Changing a minibinder against a dual specificity protein phosphatase

The target was a dual specificity protein phosphatase family protein, possibly a single domain of it.

Target sequence: MFVPAVAARLAAQVAPRPFRTIDQVDPNVFIGGFLAASDPGEVRRRGITRIVKMFSDDTKYPGGYHRHPGVTYAVFPALDTPEYDIRGDAVEALRFIKEGVDANERVLVHCHAGISRSSTVVLLYLMIYQGLSLDEALERLTRIRPVVAPNKGFMRHLRATDVSLRRLRQGS

Starting minibinder sequence: MRFRFGKDFTEEEKREAIRRAEEILREIARRGGGNSERAKRQLEELETLDPDRAFELALFVIALFPVD

Computed backbone of the complex, before any changes:
């Protein structure tokens, strides 16, 4: 089956912005939506060599998901629901991101729309690796990508982690 | 890249972090939920990784699965 490069570019142009954009969070870490993550031009232009994919069901979208040669993937079948316990996925995603950052690679963290699942992982990254409180991480990330909005369950987990990190930093 | 905690951990504090993470992971594994099989693998990793990587894993576990 053949999907012409022109048709793929045209589809990316008409999709809602969160699906088709990648935003840079810091020198090594990027966040984005499904279509941008599948766009070899965007991935190459950004120099991305590691991808965290926070969902696994690609079959409902035209053109499917494109895996890029030479890019290392970590895939987590996370659901965007308040009841889904994303914490286990997030531990492994954060370890994968750290490996990339330590090797001075550029790492994309994405989910379907780049709103909830990938945002949760990137907020954890900011809180843990850049020492930000949850409020500071949210302010920073929403300034970069205004659509960021983890669901209520993910926000509950983020708030619990914020408390945990504060206690660790105060020496307990 | 380092964790940004505002302090260095002593060797004793690192061992305590690993013990706390093991307790958390054993409980997750015991409950049998969606994180159970991953927790079992992470318990093995805490024993087999070099000390710096084991400590890093322990901190991720403590941060994301707080007692409260």
């Amino acid at each position: 089956m053949f999907v012409p490069a022109v048709a793929a570019r045209l589809a990316a142009q008409v999709a809602p912005r969160p699906f088709r954009t990648i935003d840079q969070v810091d020198p090594n870490v990027f966040i984005g939506g499904f279509l941008a993550a599948s766009d070899p031009g965007e991935v190459r232009r950004r120099g991305i060599t590691r991808i965290v994919k926070m969902f696994s069901d690609d079959t409902k979208y035209p053109g499917g998901y494109h895996r890029h040669p030479g890019v290392t993937y970590a895939v987590f079948p996370a659901l965007d629901t308040p009841e889904y316990d994303i914490r286990g996925d997030a531990v492994e995603a954060l370890r994968f991101i750290k490996e990339g950052v330590d090797a001075n690679e550029r790492v994309l963290v994405h989910c379907h729309a780049g709103i909830s699942r990938s945002s949760t992982v990137v907020l954890l990254y900011l809180m843990i690796y850049q020492g930000l409180s949850l409020d500071e991480a949210l302010e920073r990330l929403t300034r970069i990508r205004p659509v960021v909005a983890p669901n209520k369950g993910f926000m509950r987990h983020l708030r619990a982690t914020d408390v945990s990190l504060r206690r660790l930093r105060q020496g307990s | 890249m380092r964790f940004r905690f505002g302090k260095d951990f002593t060797e004793e504090e690192k061992r305590e972090a690993i013990r706390r993470a093991e307790e958390i992971l054993r409980e997750i594994a015991r409950r049998g939920g969606g994180n159970s099989e991953r927790a079992k693998r992470q318990l093995e990793e805490l024993e087999t990784l070099d000390p710096d990587r084991a400590f890093e894993l322990a901190l991720f576990v403590i941060a994301l699965f707080p007692v409260d």

All structures and binding outcomes here were predicted by computation, not measured.

The first variant, F3W+F60W+F65Y, was flagged for a large predicted loss of affinity against the starting design, the initial baseline. In the binder's third helix, Phe60 had lain against target Val91, Leu94, Arg95, Ile128 and Tyr129. Trp60 reached target Lys98 and hydrogen-bonded to Tyr129, but left the three aliphatic residues. In the binder's loops, Trp3 added contact with target Leu165, and Tyr65 bonded to the backbone of target Gly88. A poor fit for the bulky Trp60 may have outweighed these additions, though the changes were not separated. None was kept.

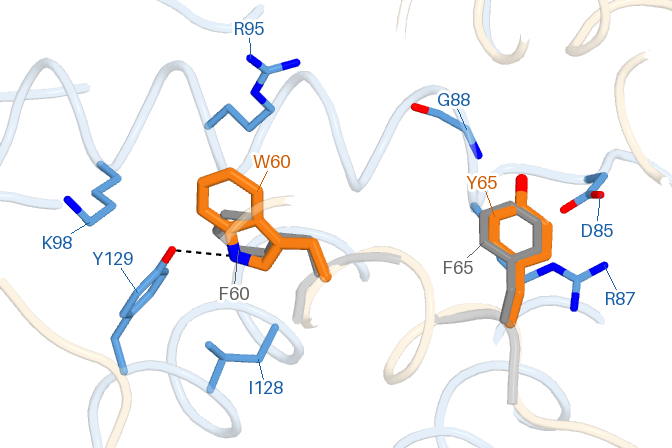
F60W and F65Y, with old side chains in gray, new ones in orange, and target residues including Arg87, Gly88, Arg95 and Tyr129 in blue. In every panel, a dashed line is a polar contact in that particular model; the description keeps to bonds found in a majority of the models.

Once L64Q was introduced, the design became a far weaker binder in the prediction. Leu64, at the end of the binder's third helix, had nestled among target Arg87, Ala90, Val91, Leu94 and Leu124. With glutamine there, the binder could not be placed reliably. A polar amide probably suited this largely hydrophobic pocket poorly, since it would shed water with few hydrogen-bond partners to compensate. Leucine stayed.

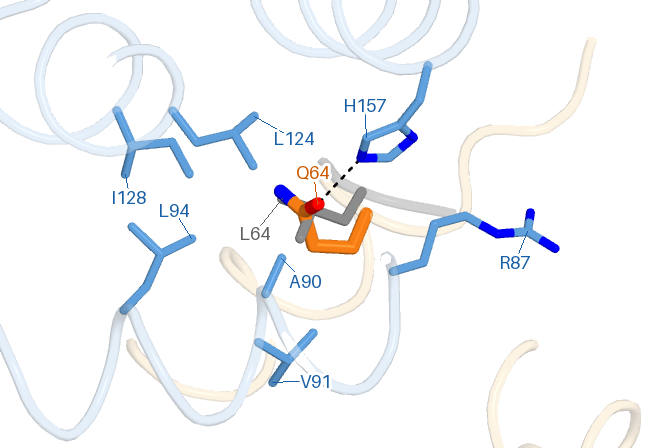
L64Q among target Arg87, Ala90, Val91, Leu94 and Leu124.

What M1L did to predicted binding, relative to the baseline, was essentially nothing. The binder's first residue touched target Val101 and Tyr129 either way, and its backbone kept a hydrogen bond to target Asp102. Leucine also reached target Lys98, while binder Phe5 slipped off target Leu165. This looked like an even trade, and methionine was retained.

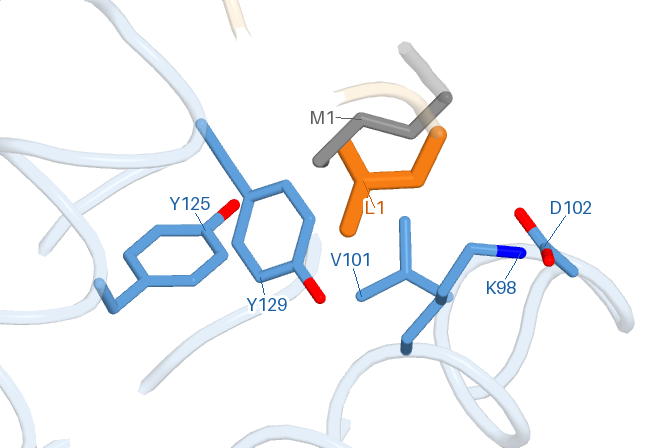
M1L beside target Lys98, Val101, Asp102 and Tyr129.

The R38K variant was predicted to bind the target better. In the binder's second helix, Arg38 had formed a salt bridge with target Asp89 and rested against Gly88 and Glu92. Lysine preserved the bridge and settled against Gly88 and Asp89. Nearby, binder Asn35 gained a hydrogen bond to the Gly88 backbone, although binder Arg4 lost its backbone bond to target Ile128. The smaller positive group may have let the helix seat better on this acidic patch. R38K joined the baseline.

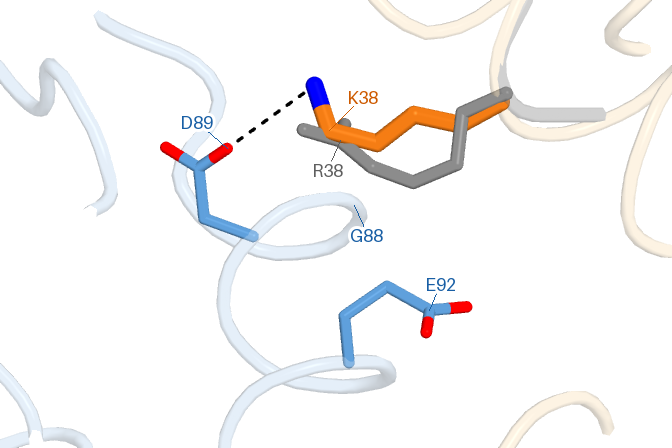
R38K with target Gly88, Asp89 and Glu92.

In the model, K38R+L57F+F65E appeared to leave the binder much worse at binding. The restored Arg38 made no salt bridge with target Asp89, and Glu65 only grazed target Arg87, where Phe65 had rested. Phe57, in the third helix, added target Val91 to leucine's contact with Arg95, but binder Asn35, Ile62 and Pro66 all lost interactions. Glutamate might seem a natural partner for arginine, yet a ring can cover arginine's long, flat-ended side chain in a way that an acid cannot. That loss and the reversal at position 38 were both plausible causes, and the set was dropped.

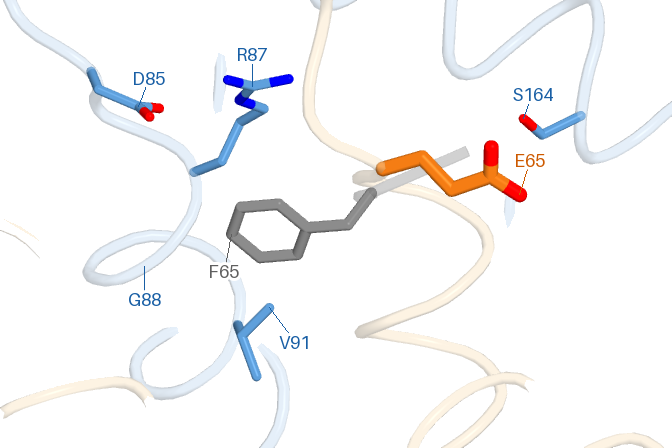
F65E near target Asp85, Arg87 and Gly88.

When E45I+I62W+A63R went into the binder, computed affinity fell sharply. Glu45 in the second helix had formed a salt bridge with target Arg95. In the third helix, the backbones of Ile62 and Ala63 had bonded to target Ser164 and Thr161, respectively, with Ala63 tucked against target Leu165. The variant gave no trustworthy bound structure. Large side chains may have crowded this close approach, and isoleucine could not form the bridge, but no single culprit was isolated. The baseline stood.

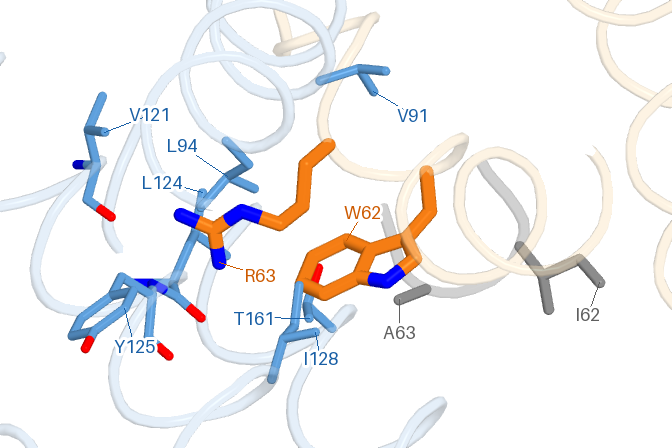
A63R and I62W, with the variant laid onto the earlier design's pose, near target Leu94, Leu124, Ile128 and Thr161.

P66I drew a flag for a predicted loss of affinity. Pro66, in the loop after the binder's third helix, had sat against target Ala160 and Ser164, whereas isoleucine only brushed Ser164. Proline's compact ring restricts the backbone and may have held the tail against the target helix, so similar hydrophobicity was apparently not enough. Proline remained.

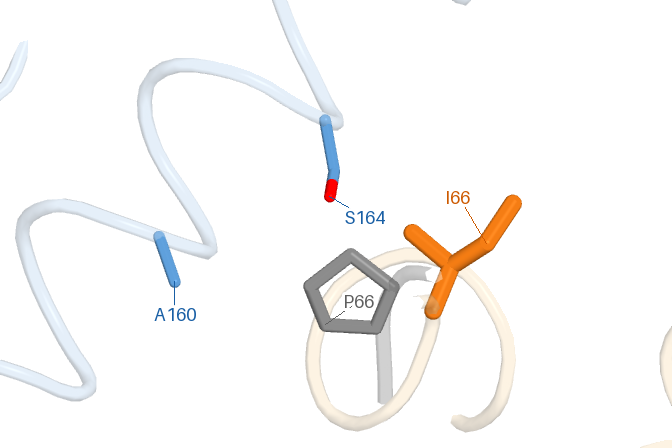
P66I beside target Ala160 and Ser164.

With M1N introduced, the modelled binder became neither tighter nor weaker. In this baseline, binder Met1 made only glancing contact with target Tyr129, and asparagine did the same. A loosely engaged terminus presumably had little to lose by turning polar. The change was not kept.

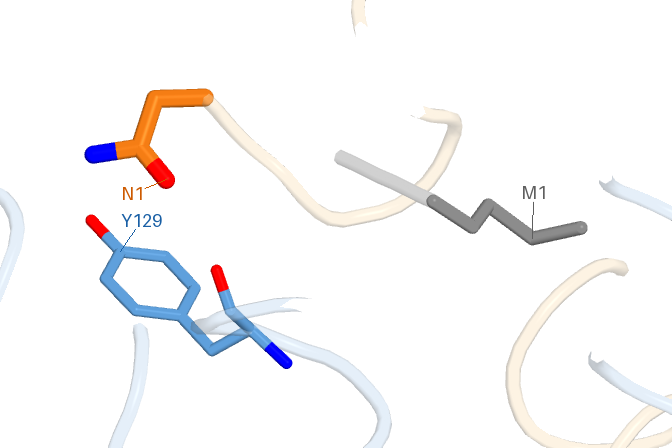
M1N near target Tyr129, with the old binder laid onto the new pose.

The effect of F60L on predicted binding was to improve it. Binder Phe60 had been touching target Leu94, Arg95, Lys98 and Ile128. Leucine exchanged Lys98 for Val91 and kept the rest. Elsewhere, binder Met1 regained its backbone bond to target Asp102, and binder Glu56 stopped pressing against Lys98. A smaller, branched side chain seemed to fit this aliphatic patch better, consistent with the larger tryptophan having pulled away from it earlier. F60L was carried forward with R38K.

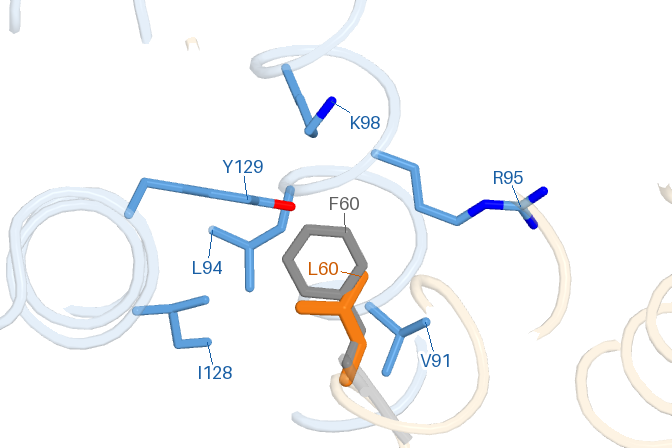
F60L among target Val91, Leu94, Arg95, Lys98 and Ile128.

The E13R variant bound about as well as the baseline, according to the prediction. Glu13, in the binder's first helix, had no consistent partner on the target. Arginine reached target Gly171 and hydrogen-bonded to its backbone, and binder Phe5 picked up target Ile128. However, binder Met1 lost its bond to target Asp102, and binder Glu56 its salt bridge with target Lys98. Gains and losses may have cancelled, and Glu13 stayed.

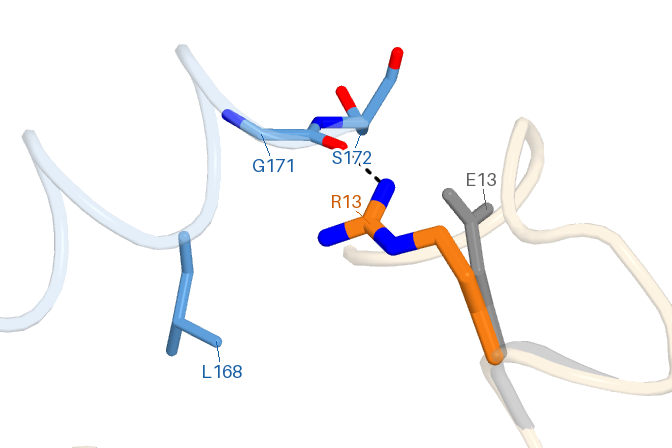
E13R near target Leu168, Gly171 and Ser172.

As modelled, G34S appeared to leave the binder no better or worse at binding. Gly34, in the loop before the binder's second helix, had made no lasting contact, and serine merely skimmed target Tyr84 and Asp85. That was probably too little to matter, and glycine was retained.

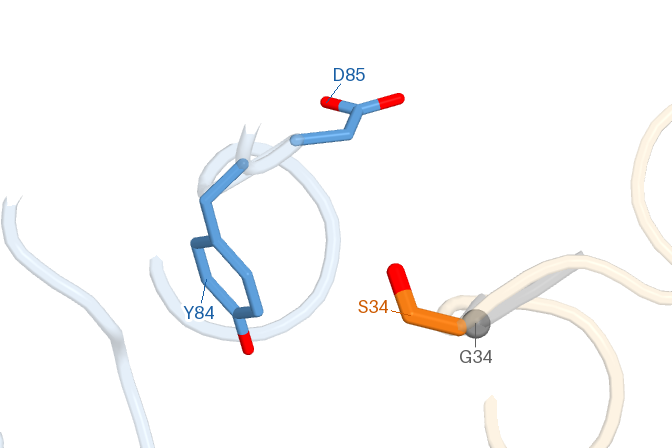
G34S beside target Tyr84 and Asp85.

When F9W was put into the binder, predicted affinity held. Either ring at this loop position only grazed target Leu168, so the extra bulk bought no real packing. Binder Met1 lost its backbone bond to target Asp102 at no evident cost. The baseline was unchanged.

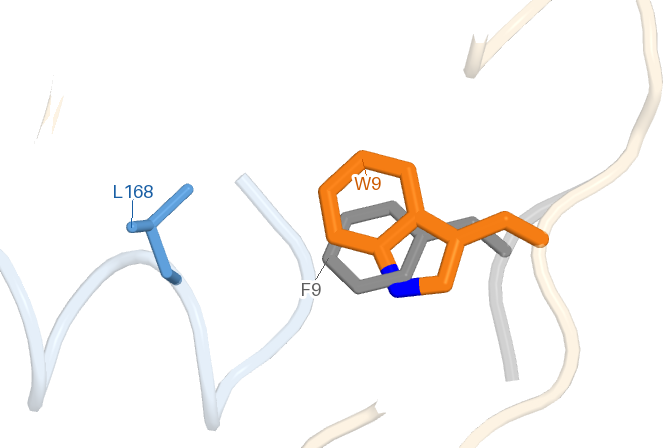
F9W near target Leu168.

M1N+F3I+R4E registered as roughly neutral for predicted affinity. Binder Asn1 gave up methionine's hold on target Val101, Tyr125 and Asp102. Glu4 lost arginine's backbone bonds to target Ile128 and Arg169 and most of its packing, and binder Asn35 lost its bond to target Gly88. In return, Ile3 touched target Lys98, Val101, Tyr125 and Tyr129, where Phe3 had touched only Tyr129, and binder Phe5 reached target Ile128. Isoleucine seemed to take over methionine's hydrophobic role, which may explain the balance. The set was not adopted.

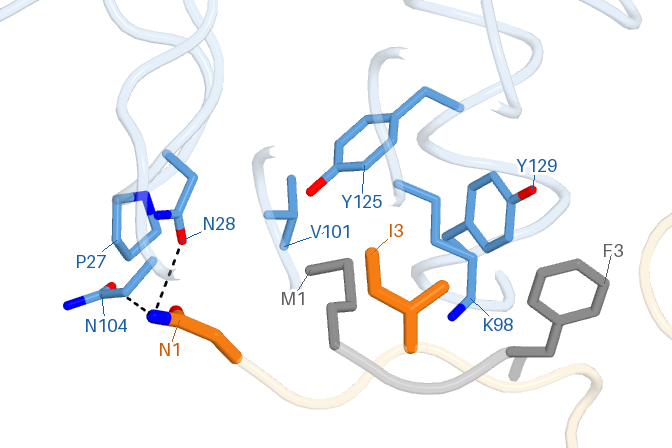
M1N and F3I near target Lys98, Val101, Tyr125 and Tyr129, with the old binder laid onto the new pose.

The F5I+Q42F+D68P variant bound the target better in the prediction. In the binder's second helix, Gln42 had hydrogen-bonded to target Glu92, while Phe42 lay across both Val91 and Glu92. Binder Arg41 gained a salt bridge to Glu92, and binder Glu45 no longer sat close to that like charge.

In the binder's opening loop, Ile5 largely surrendered phenylalanine's contacts with target Leu165, Leu168 and Arg169, but binder Phe3 moved from target Tyr129 to Leu165, and Arg4 reached target Gly131. Binder position 68 had no stable contact before or after. Better packing and charge pairing around Glu92 offered a plausible explanation, though no change was tested alone. All three entered the baseline.

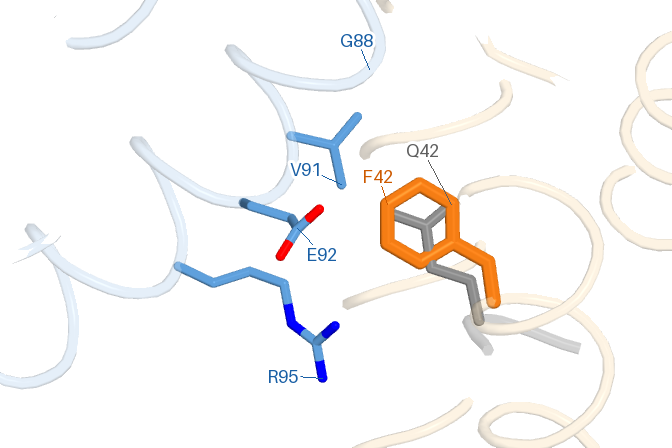
Q42F with target Gly88, Val91, Glu92 and Arg95.

After I28L was introduced, the binder was predicted to be neither tighter nor weaker. This position in the binder's first helix stayed off the target with either residue, so the conservative swap had no obvious way to affect binding. Isoleucine stayed.

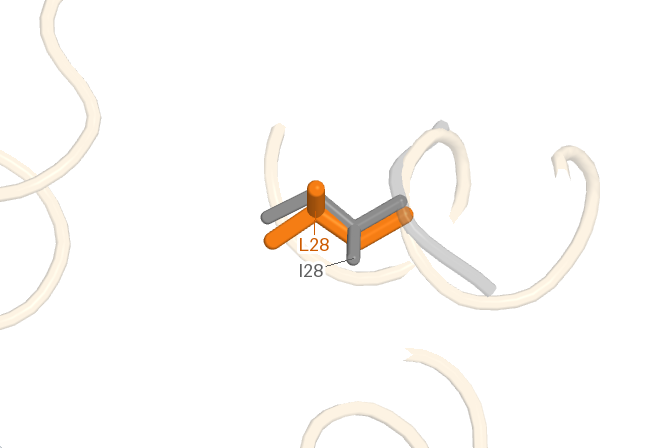
I28L, with no target residue close enough to be drawn.

Relative to the baseline, K7R did essentially nothing to computed binding. Lys7, in the binder's opening loop, had brushed target Leu168 and Gly171. Arginine bonded to the Leu168 backbone and rested on Gly171. As with E13R, a new hydrogen bond near the end of the target chain brought no net benefit, perhaps because water competes well at such an edge. The change was left out.

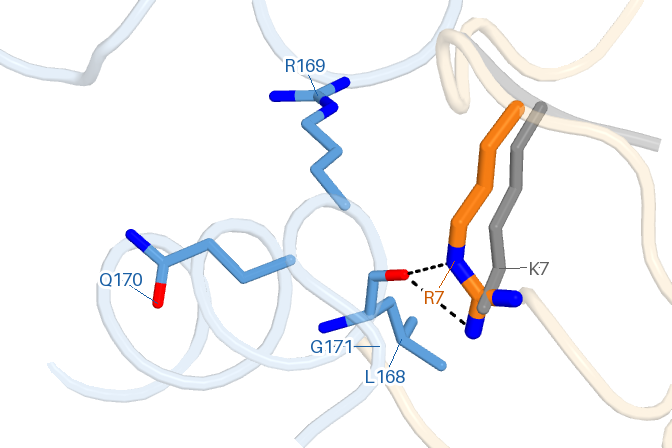
K7R near target Leu168, Arg169 and Gly171.

The best design overall carried F5I+R38K+Q42F+F60L+D68P. It was predicted to bind far better than the starting design, and its interface was modelled with confidence.

Final sequence: MRFRIGKDFTEEEKREAIRRAEEILREIARRGGGNSEKAKRFLEELETLDPDRAFELALLVIALFPVP

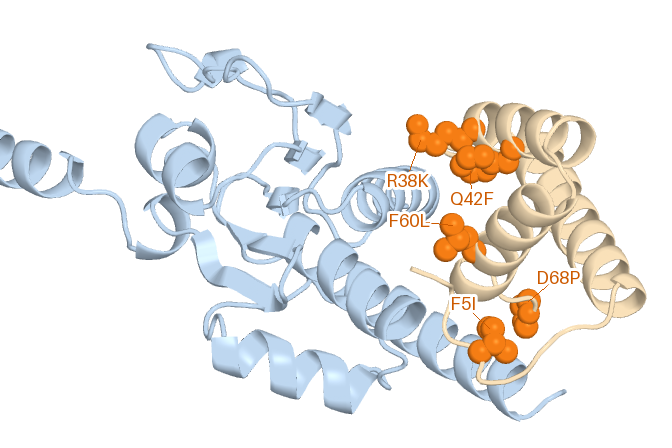
The whole final complex, with the target in pale blue, the binder in pale orange, and side chains that differ from the start as orange spheres.

The predictions favored a binder whose third helix presented well-fitted hydrophobic side chains: Leu64 in the pocket around target Ala90, Val91, Leu94 and Leu124, and Leu60, rather than an aromatic ring, against target Val91, Arg95 and Ile128. They also favored Pro66 beside target Ala160 and Ser164. Ile62, a small Ala63 and Phe65 looked worth preserving, though that evidence came only from combined changes.

Along the binder's second helix, the predictions favored complementary charges, most clearly Lys38 against target Asp89. The best design also paired Arg41 with target Glu92 and Glu45 with target Arg95, and set Phe42 over target Val91, although none of these was tested alone. The binder's opening loop tolerated many changes, and extra contacts at the rim earned little. The things to avoid, in these models, were a polar residue at binder position 64, losing the proline at 66 and, less certainly, great bulk at 60, 62 or 63 or an acid at 65.